The target was a type III secretion system (T3SS) SseB-like protein from Pseudonocardiaceae.

Target sequence: MTGTREPISAEDALRRFPELGALVALRDRQWRFHLLTEDDELVAVAATNTEERYTDAVFVFDQHHVLANRLVEDGVVWMKDGSDLVEVVNDLLSLPAPGEPGAPNLVIRPTSLWIP

Starting minibinder: MKKYLTKEEVLEEVERRYGKEAREYLEAIFDIFDPSEKTAVSLYDPKDLGIFAANPEVRAFILKKFKQ

This is the structural model for those sequences.
């Protein structure tokens, strides 16, 4: 084993922070991870997965501030924020794909929904 | 201009600004996602994060949610 880190160290992380198992699940699904910064300050760790017709993202701003969303060509069709990383990730992963029964179809423009 | 940070520089800055517990949480995340395996820490780059991250209104909303 040369130049490759084993996931054994993740066991210590999960012992200390069990909710990070949701991120392990995303890693195991081949999601890409990113560091998001603004003005040289880390804002979030993000995980993304791009499918043919949509992109899913999970943002971890700190241990108790998490956001997930799904974007399609027309905009954000689903968004959930909360303090429970496991709940937020599970809800995102449970969404039907676009065009399937129950798929979210609410277009959310962040400015129009969150600013009066 | 963008600034490229190493993994350790990020951890040191997080500890300095937000304390040891925040650093420890980020260290745990780095056990799951290790940016040094690519020999560089990924910085904010709209092209790498897909259309929602490159949309300044979505990004501003996300940042406003976690700032005053």
């Amino acid at each position: 084993m040369t130049g490759t880190r084993e996931p054994i160290s993740a066991e210590d992380a999960l012992r200390r922070f069990p909710e990070l198992g949701a991120l392990v699940a995303l890693r195991d699904r081949q999601w890409r991870f990113h560091l998001l910064t603004e003005d040289d300050e880390l804002v979030a760790v993000a995980a993304t997965n791009t499918e043919e017709r949509y992109t899913d993202a999970v943002f971890v701003f700190d241990q108790h501030h998490v956001l997930a969303n799904r974007l399609v060509e027309d905009g954000v069709v689903w968004m959930k924020d909360g303090s429970d990383l496991v709940e937020v990730v599970n809800d995102l992963l449970s969404l039907p794909a676009p065009g399937e029964p129950g798929a979210p179809n609410l277009v959310i423009r962040p400015t129009s929904l969150w600013i009066p | 201009m963008k600034k490229y940070l190493t993994k350790e520089e990020v951890l040191e800055e997080v500890e300095r600004r937000y304390g040891k517990e925040a650093r420890e949480y980020l260290e745990a995340i780095f056990d799951i996602f290790d940016p040094s395996e690519k020999t560089a820490v990924s910085l904010y780059d709209p092209k790498d994060l897909g259309i929602f991250a490159a949309n300044p209104e979505v990004r501003a909303f996300i940042l406003k949610k976690f700032k005053q």

All structures and binding effects were computed rather than measured, and may be mistaken.

The first candidate changed binder phenylalanine 30 to tyrosine, phenylalanine 61 to valine and lysine 65 to arginine, and suffered a large predicted loss. Phe30 had rested on target Leu35, Phe61 on target Met79, Pro110 and Trp114, and Lys65 had paired with target Asp81. The variant could not be placed reliably, leaving the cause uncertain.

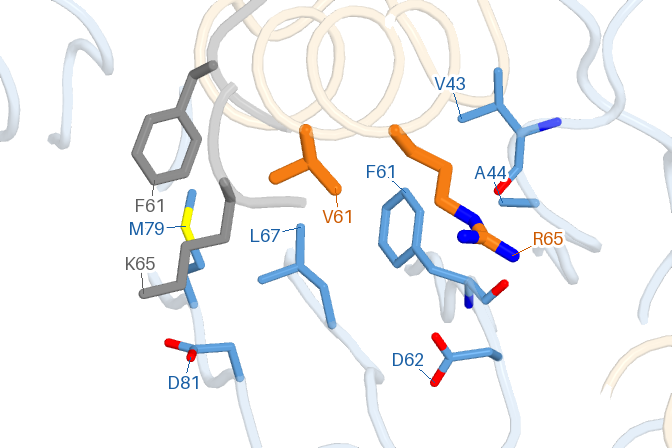
Phenylalanine 61 to valine and lysine 65 to arginine are overlaid on the earlier pose, with old side chains gray, new ones orange and target residues, including Met79 and Asp81, blue. Dashes in these pictures mark polar contacts in a single prediction; the text counts only contacts that most of the models share.

Mutating isoleucine 29 to serine and phenylalanine 61 to tyrosine brought a large predicted loss. Ile29 had nestled against target Leu20, Leu23 and Val45, a greasy patch probably ill suited to small, polar serine. Again, no dependable binding geometry emerged.

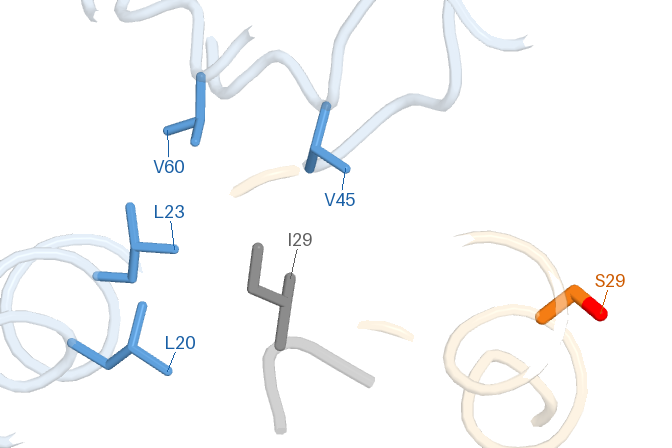
Isoleucine 29 to serine is overlaid on the earlier pose beside target Leu20, Leu23 and Val45.

Lysine 38 to phenylalanine with alanine 40 to glutamine gave a predicted gain and became the baseline. Lys38 had sat near the similarly charged target Arg32. In a shifted pose, Phe38 lay against target Phe33, His34, Leu35 and Val45, while Gln40 grazed target Leu35. Exchanging repulsion for aromatic packing plausibly helped, although neither mutation was tested alone.

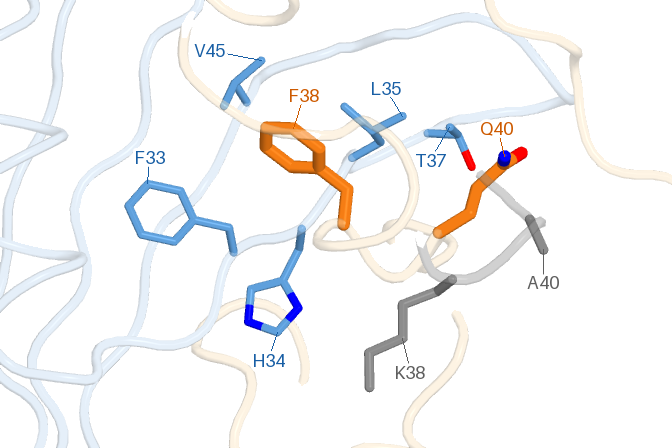
Lysine 38 to phenylalanine and alanine 40 to glutamine appear with target Phe33, His34 and Leu35.

Changing tyrosine 44 to aspartate produced a predicted gain and was carried forward. This loop residue stayed against target Glu38 and added a hydrogen bond to the backbone of target Asp39. That bond, with new packing as the binder shifted, may have outweighed repulsion from these acidic neighbors.

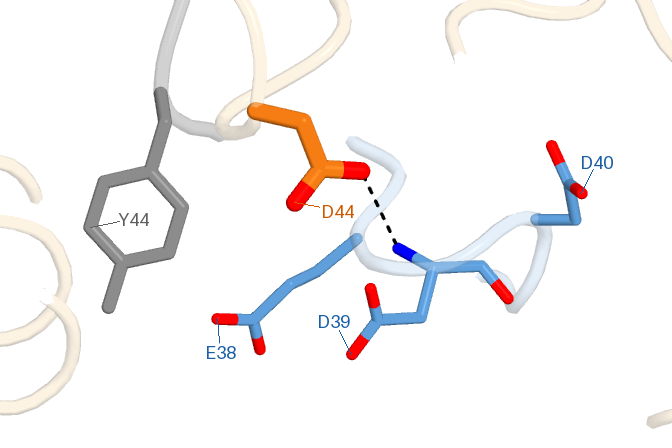
Tyrosine 44 to aspartate is shown with target Glu38, Asp39 and Asp40.

Together, leucine 5 to proline, valine 41 to isoleucine and glutamate 57 to lysine caused a predicted loss. Ile41 preserved the binder strand's backbone bonds to target Leu35 and Thr37. Pro5, however, let go of target Asp40, and Lys57 of target Phe59 and Leu67, making these the likelier causes.

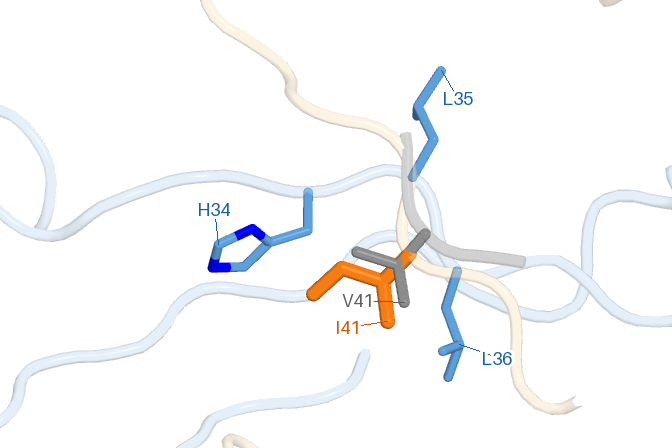
Valine 41 to isoleucine appears beside target His34, Leu35 and Leu36.

Aspartate 31 to phenylalanine plus lysine 65 to tyrosine led to a predicted loss. Phe31 reached target Ile8 and Ser9, while Tyr65 traded a salt bridge with target Asp39 for contacts with target Phe61 and Asp81. Binder Asn55 also lost its hydrogen bond to target Asn69. The added aromatic packing apparently did not compensate.

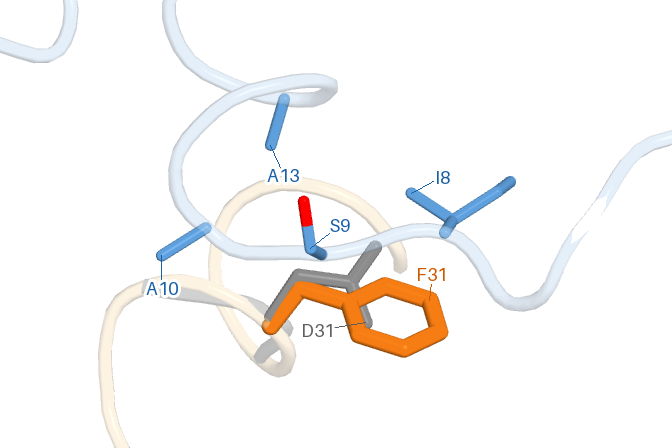
Aspartate 31 to phenylalanine is drawn with target Ile8 and Ser9.

Combining isoleucine 29 to leucine, phenylalanine 30 to proline and lysine 65 to alanine gave a large predicted loss. Position 29 moved from target Leu20 to Ala10 as the binder shifted, and positions 30 and 65 disengaged. Proline, lacking a backbone amide hydrogen, may also have disturbed the second helix.

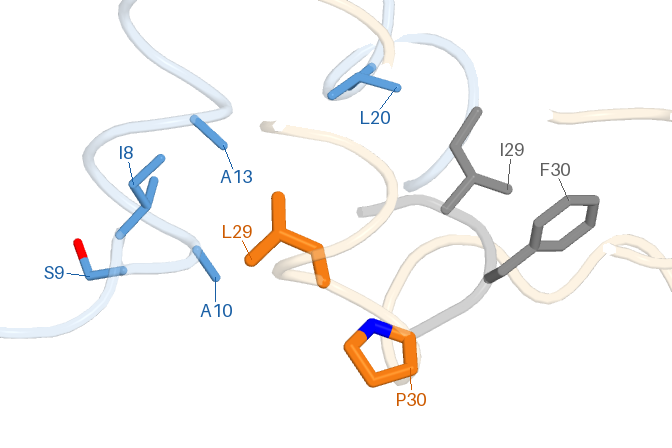
Isoleucine 29 to leucine and phenylalanine 30 to proline appear with target Ala10, Ala13 and Leu20.

For isoleucine 32 to tyrosine, isoleucine 51 to histidine and lysine 65 to histidine, the predicted loss was large. Tyr32 added hydrogen bonds to the target backbone at Ala10 and Leu14, but His51 gave up packing against target Thr48, and His65 the salt bridge to target Asp39. Extra hydrogen bonds thus did not guarantee improvement.

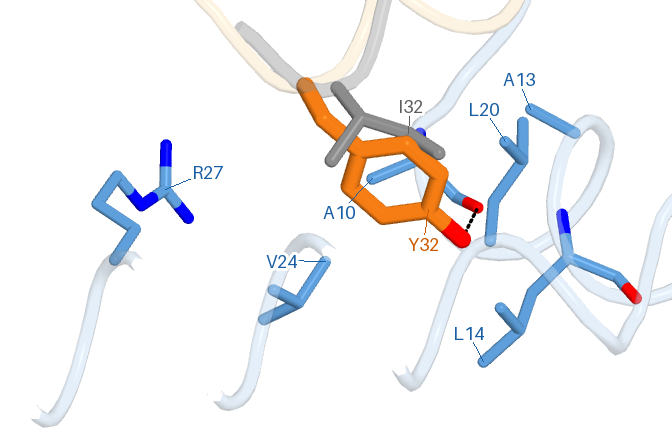
Isoleucine 32 to tyrosine is shown among target Ala10, Leu14, Leu20 and Val24.

A candidate with glutamate 37 to glycine, glutamate 57 to arginine and phenylalanine 61 to tyrosine showed a predicted loss. Glycine removed a loop's salt bridge to target Arg27, a plausible cost. In the third helix, Arg57 left target Phe59 and Leu67 for Met79 and Leu113, and Tyr61 left target Val43 for target Phe61.

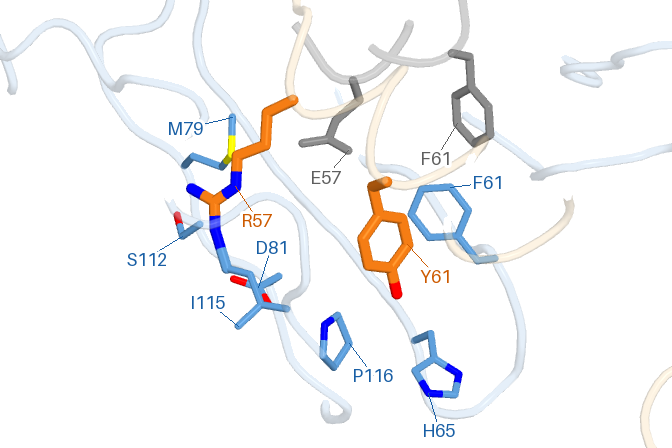
Glutamate 57 to arginine and phenylalanine 61 to tyrosine appear with target Phe61 and Met79.

Glutamate 13 to histidine, tyrosine 25 to serine and phenylalanine 33 to leucine amounted to a predicted loss. His13 removed a negative charge near target Glu41. However, Ser25 lacked the ring that had covered target Phe17 and Leu20 and lost the hydrogen bond to target Glu19, while Leu33 no longer reached target Leu23. The reduced packing probably dominated.

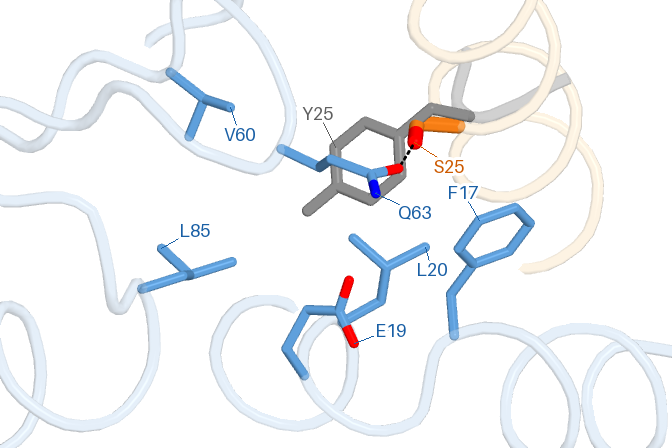
Tyrosine 25 to serine is drawn with target Phe17, Glu19, Leu20 and Gln63.

Mutating tyrosine 18 to lysine left predicted binding essentially unchanged, and the baseline stood. In the first helix, Tyr18 had only brushed target Leu42, whereas Lys18 formed a salt bridge with target Asp62 and a hydrogen bond to the backbone of target Phe61. Contacts lost by binder Leu43 and Asn55 may have offset these.

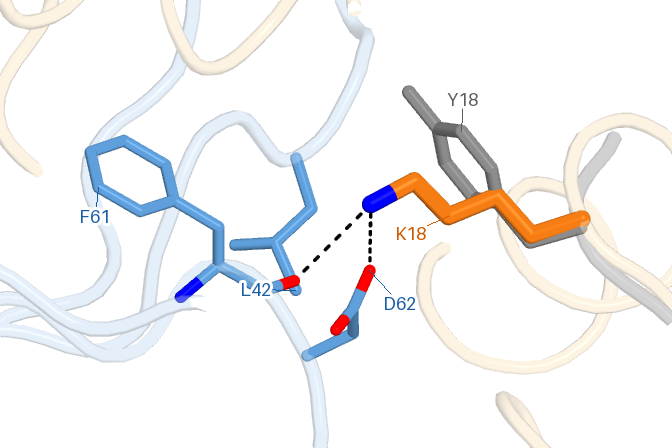
Tyrosine 18 to lysine appears with target Leu42, Phe61 and Asp62.

With phenylalanine 33 to tyrosine, phenylalanine 52 to methionine and glutamate 57 to glutamine came a predicted loss. Tyr33 kept its packing, but Gln57 made only glancing contacts. Phe52 had spanned target His34, Leu36, Ala46, Thr48 and Phe59, of which methionine retained just Thr48 and Phe59, suggesting that this sheet surface preferred a broad ring.

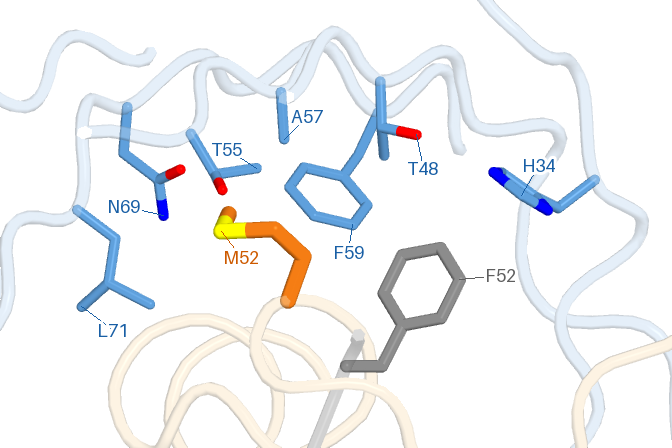
Phenylalanine 52 to methionine is shown with target His34, Thr48 and Phe59.

Methionine 1 to lysine, serine 42 to methionine and alanine 54 to tyrosine yielded a predicted gain, and all entered the baseline. Before and after, position 1 made no lasting contact, while positions 42 and 54 merely skimmed target Thr37 and Leu71, respectively. These contacts did not explain the result, though elsewhere binder Tyr18 regained a hydrogen bond to target Glu41 and binder Leu43 added packing.

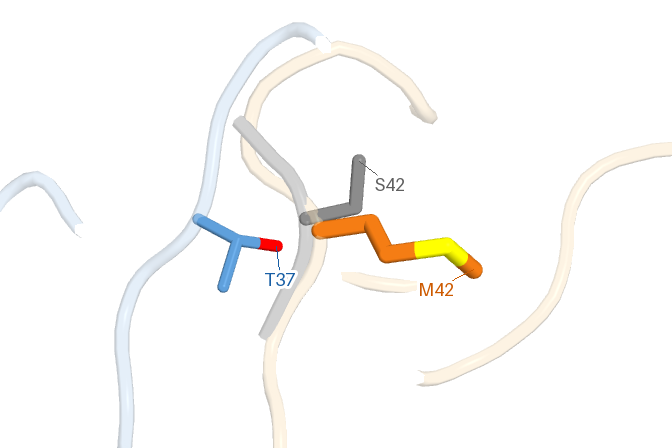
Serine 42 to methionine appears beside target Thr37.

Changing glutamate 8 to phenylalanine, phenylalanine 38 to valine and valine 41 to methionine incurred a large predicted loss. Position 8 stayed off the interface, and Met41 maintained the strand pairing. Val38 held target Phe33 but lost His34 and Leu35, consistent with a benefit from the larger ring.

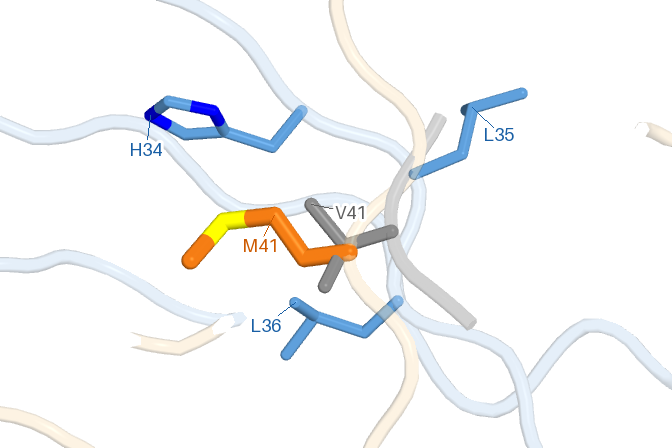
Valine 41 to methionine is drawn with target His34, Leu35 and Leu36.

Glutamate 13 to alanine paired with phenylalanine 30 to methionine resulted in a predicted loss. Position 13 remained peripheral, but Met30 scarcely reached target Leu35, where the ring had rested. This looser fit may have contributed, as may the broken hydrogen bond between binder Tyr18 and target Glu41.

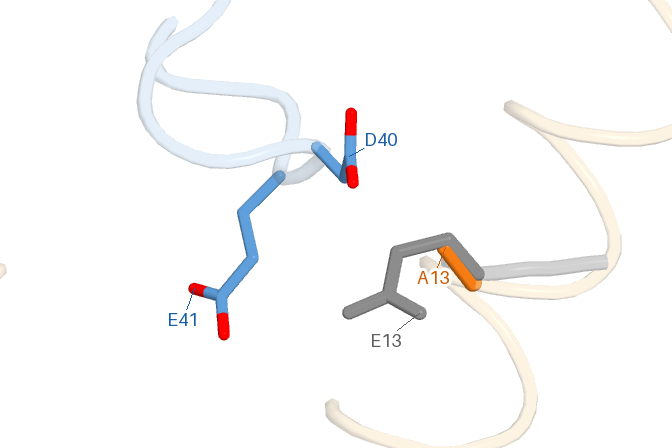
Glutamate 13 to alanine appears near target Asp40 and Glu41.

After arginine 17 to glutamate, phenylalanine 30 to tyrosine and methionine 42 to glutamine, there was a predicted loss. Glu17 replaced a salt bridge to target Glu41 with likely repulsion, and Tyr30 loosened the contact with target Leu35. Either could have mattered, while position 42 stayed marginal.

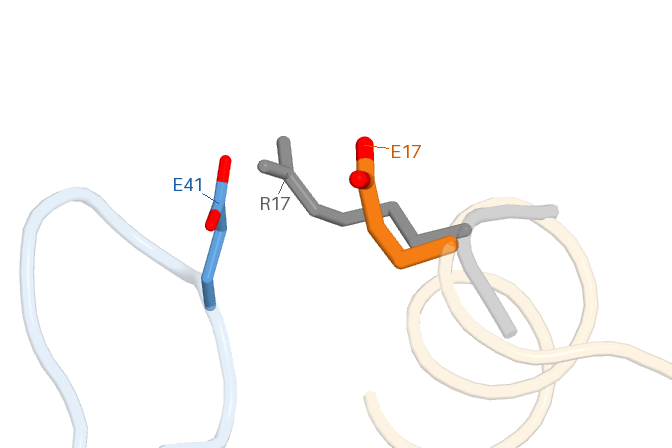
Arginine 17 to glutamate is shown with target Glu41.

Isoleucine 32 to leucine with glutamate 57 to tyrosine registered a predicted loss. Leu32 kept the old contacts and added target Val24. Tyr57 gained packing against target Met79 and Ile115 but surrendered a salt bridge to target Arg109, perhaps the more valuable interaction.

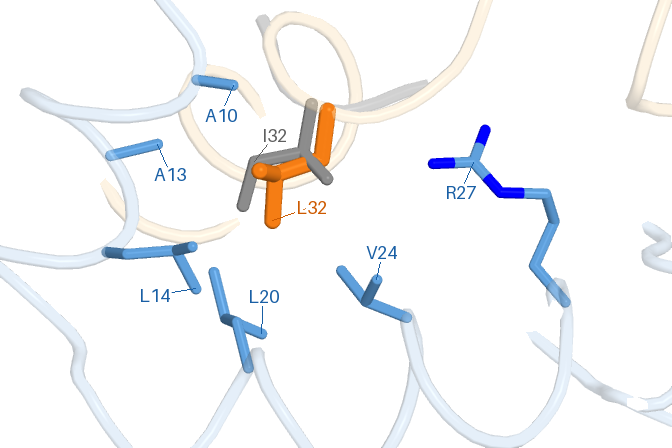
Isoleucine 32 to leucine appears among target Ala10, Leu14, Leu20 and Val24.

The best design overall carried methionine 1 to lysine, lysine 38 to phenylalanine, alanine 40 to glutamine, serine 42 to methionine, tyrosine 44 to aspartate and alanine 54 to tyrosine. It showed a large predicted gain over the start, with a confidently modelled interface.

Final sequence: KKKYLTKEEVLEEVERRYGKEAREYLEAIFDIFDPSEFTQVMLDDPKDLGIFAYNPEVRAFILKKFKQ

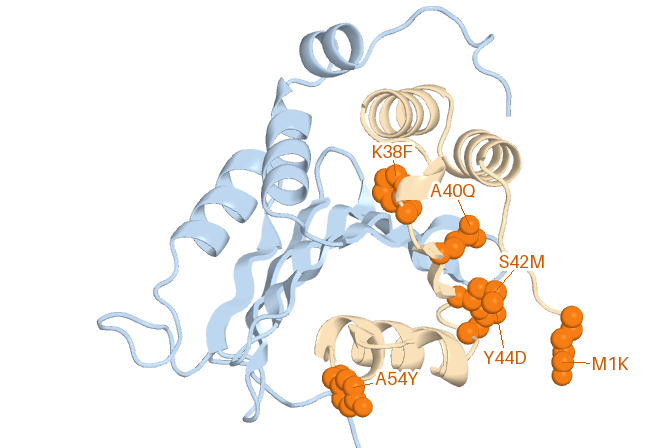
The final complex shows the target in pale blue, the binder in pale orange and side chains differing from the start as orange spheres.

The predictions favored hydrophobic binder residues Tyr25, Ile29, Ile32 and Phe33 against the target's helical region, and phenylalanines at binder positions 30, 38 and 52 against its strands. Binder Thr39, Val41 and Leu43 paired with the target backbone, and aspartate was preferred to tyrosine at neighboring position 44. Complementary charges completed the modelled interface, with binder Arg17, Glu37 and Glu57 meeting target Glu41, Arg27 and Arg109, respectively.

The predictions disfavored candidates that shrank the hydrophobic anchors, put proline in the second helix, or removed those charge pairs. Because most mutations came in groups, these preferences were largely inferences, and only aspartate 44 delivered a predicted gain in isolation.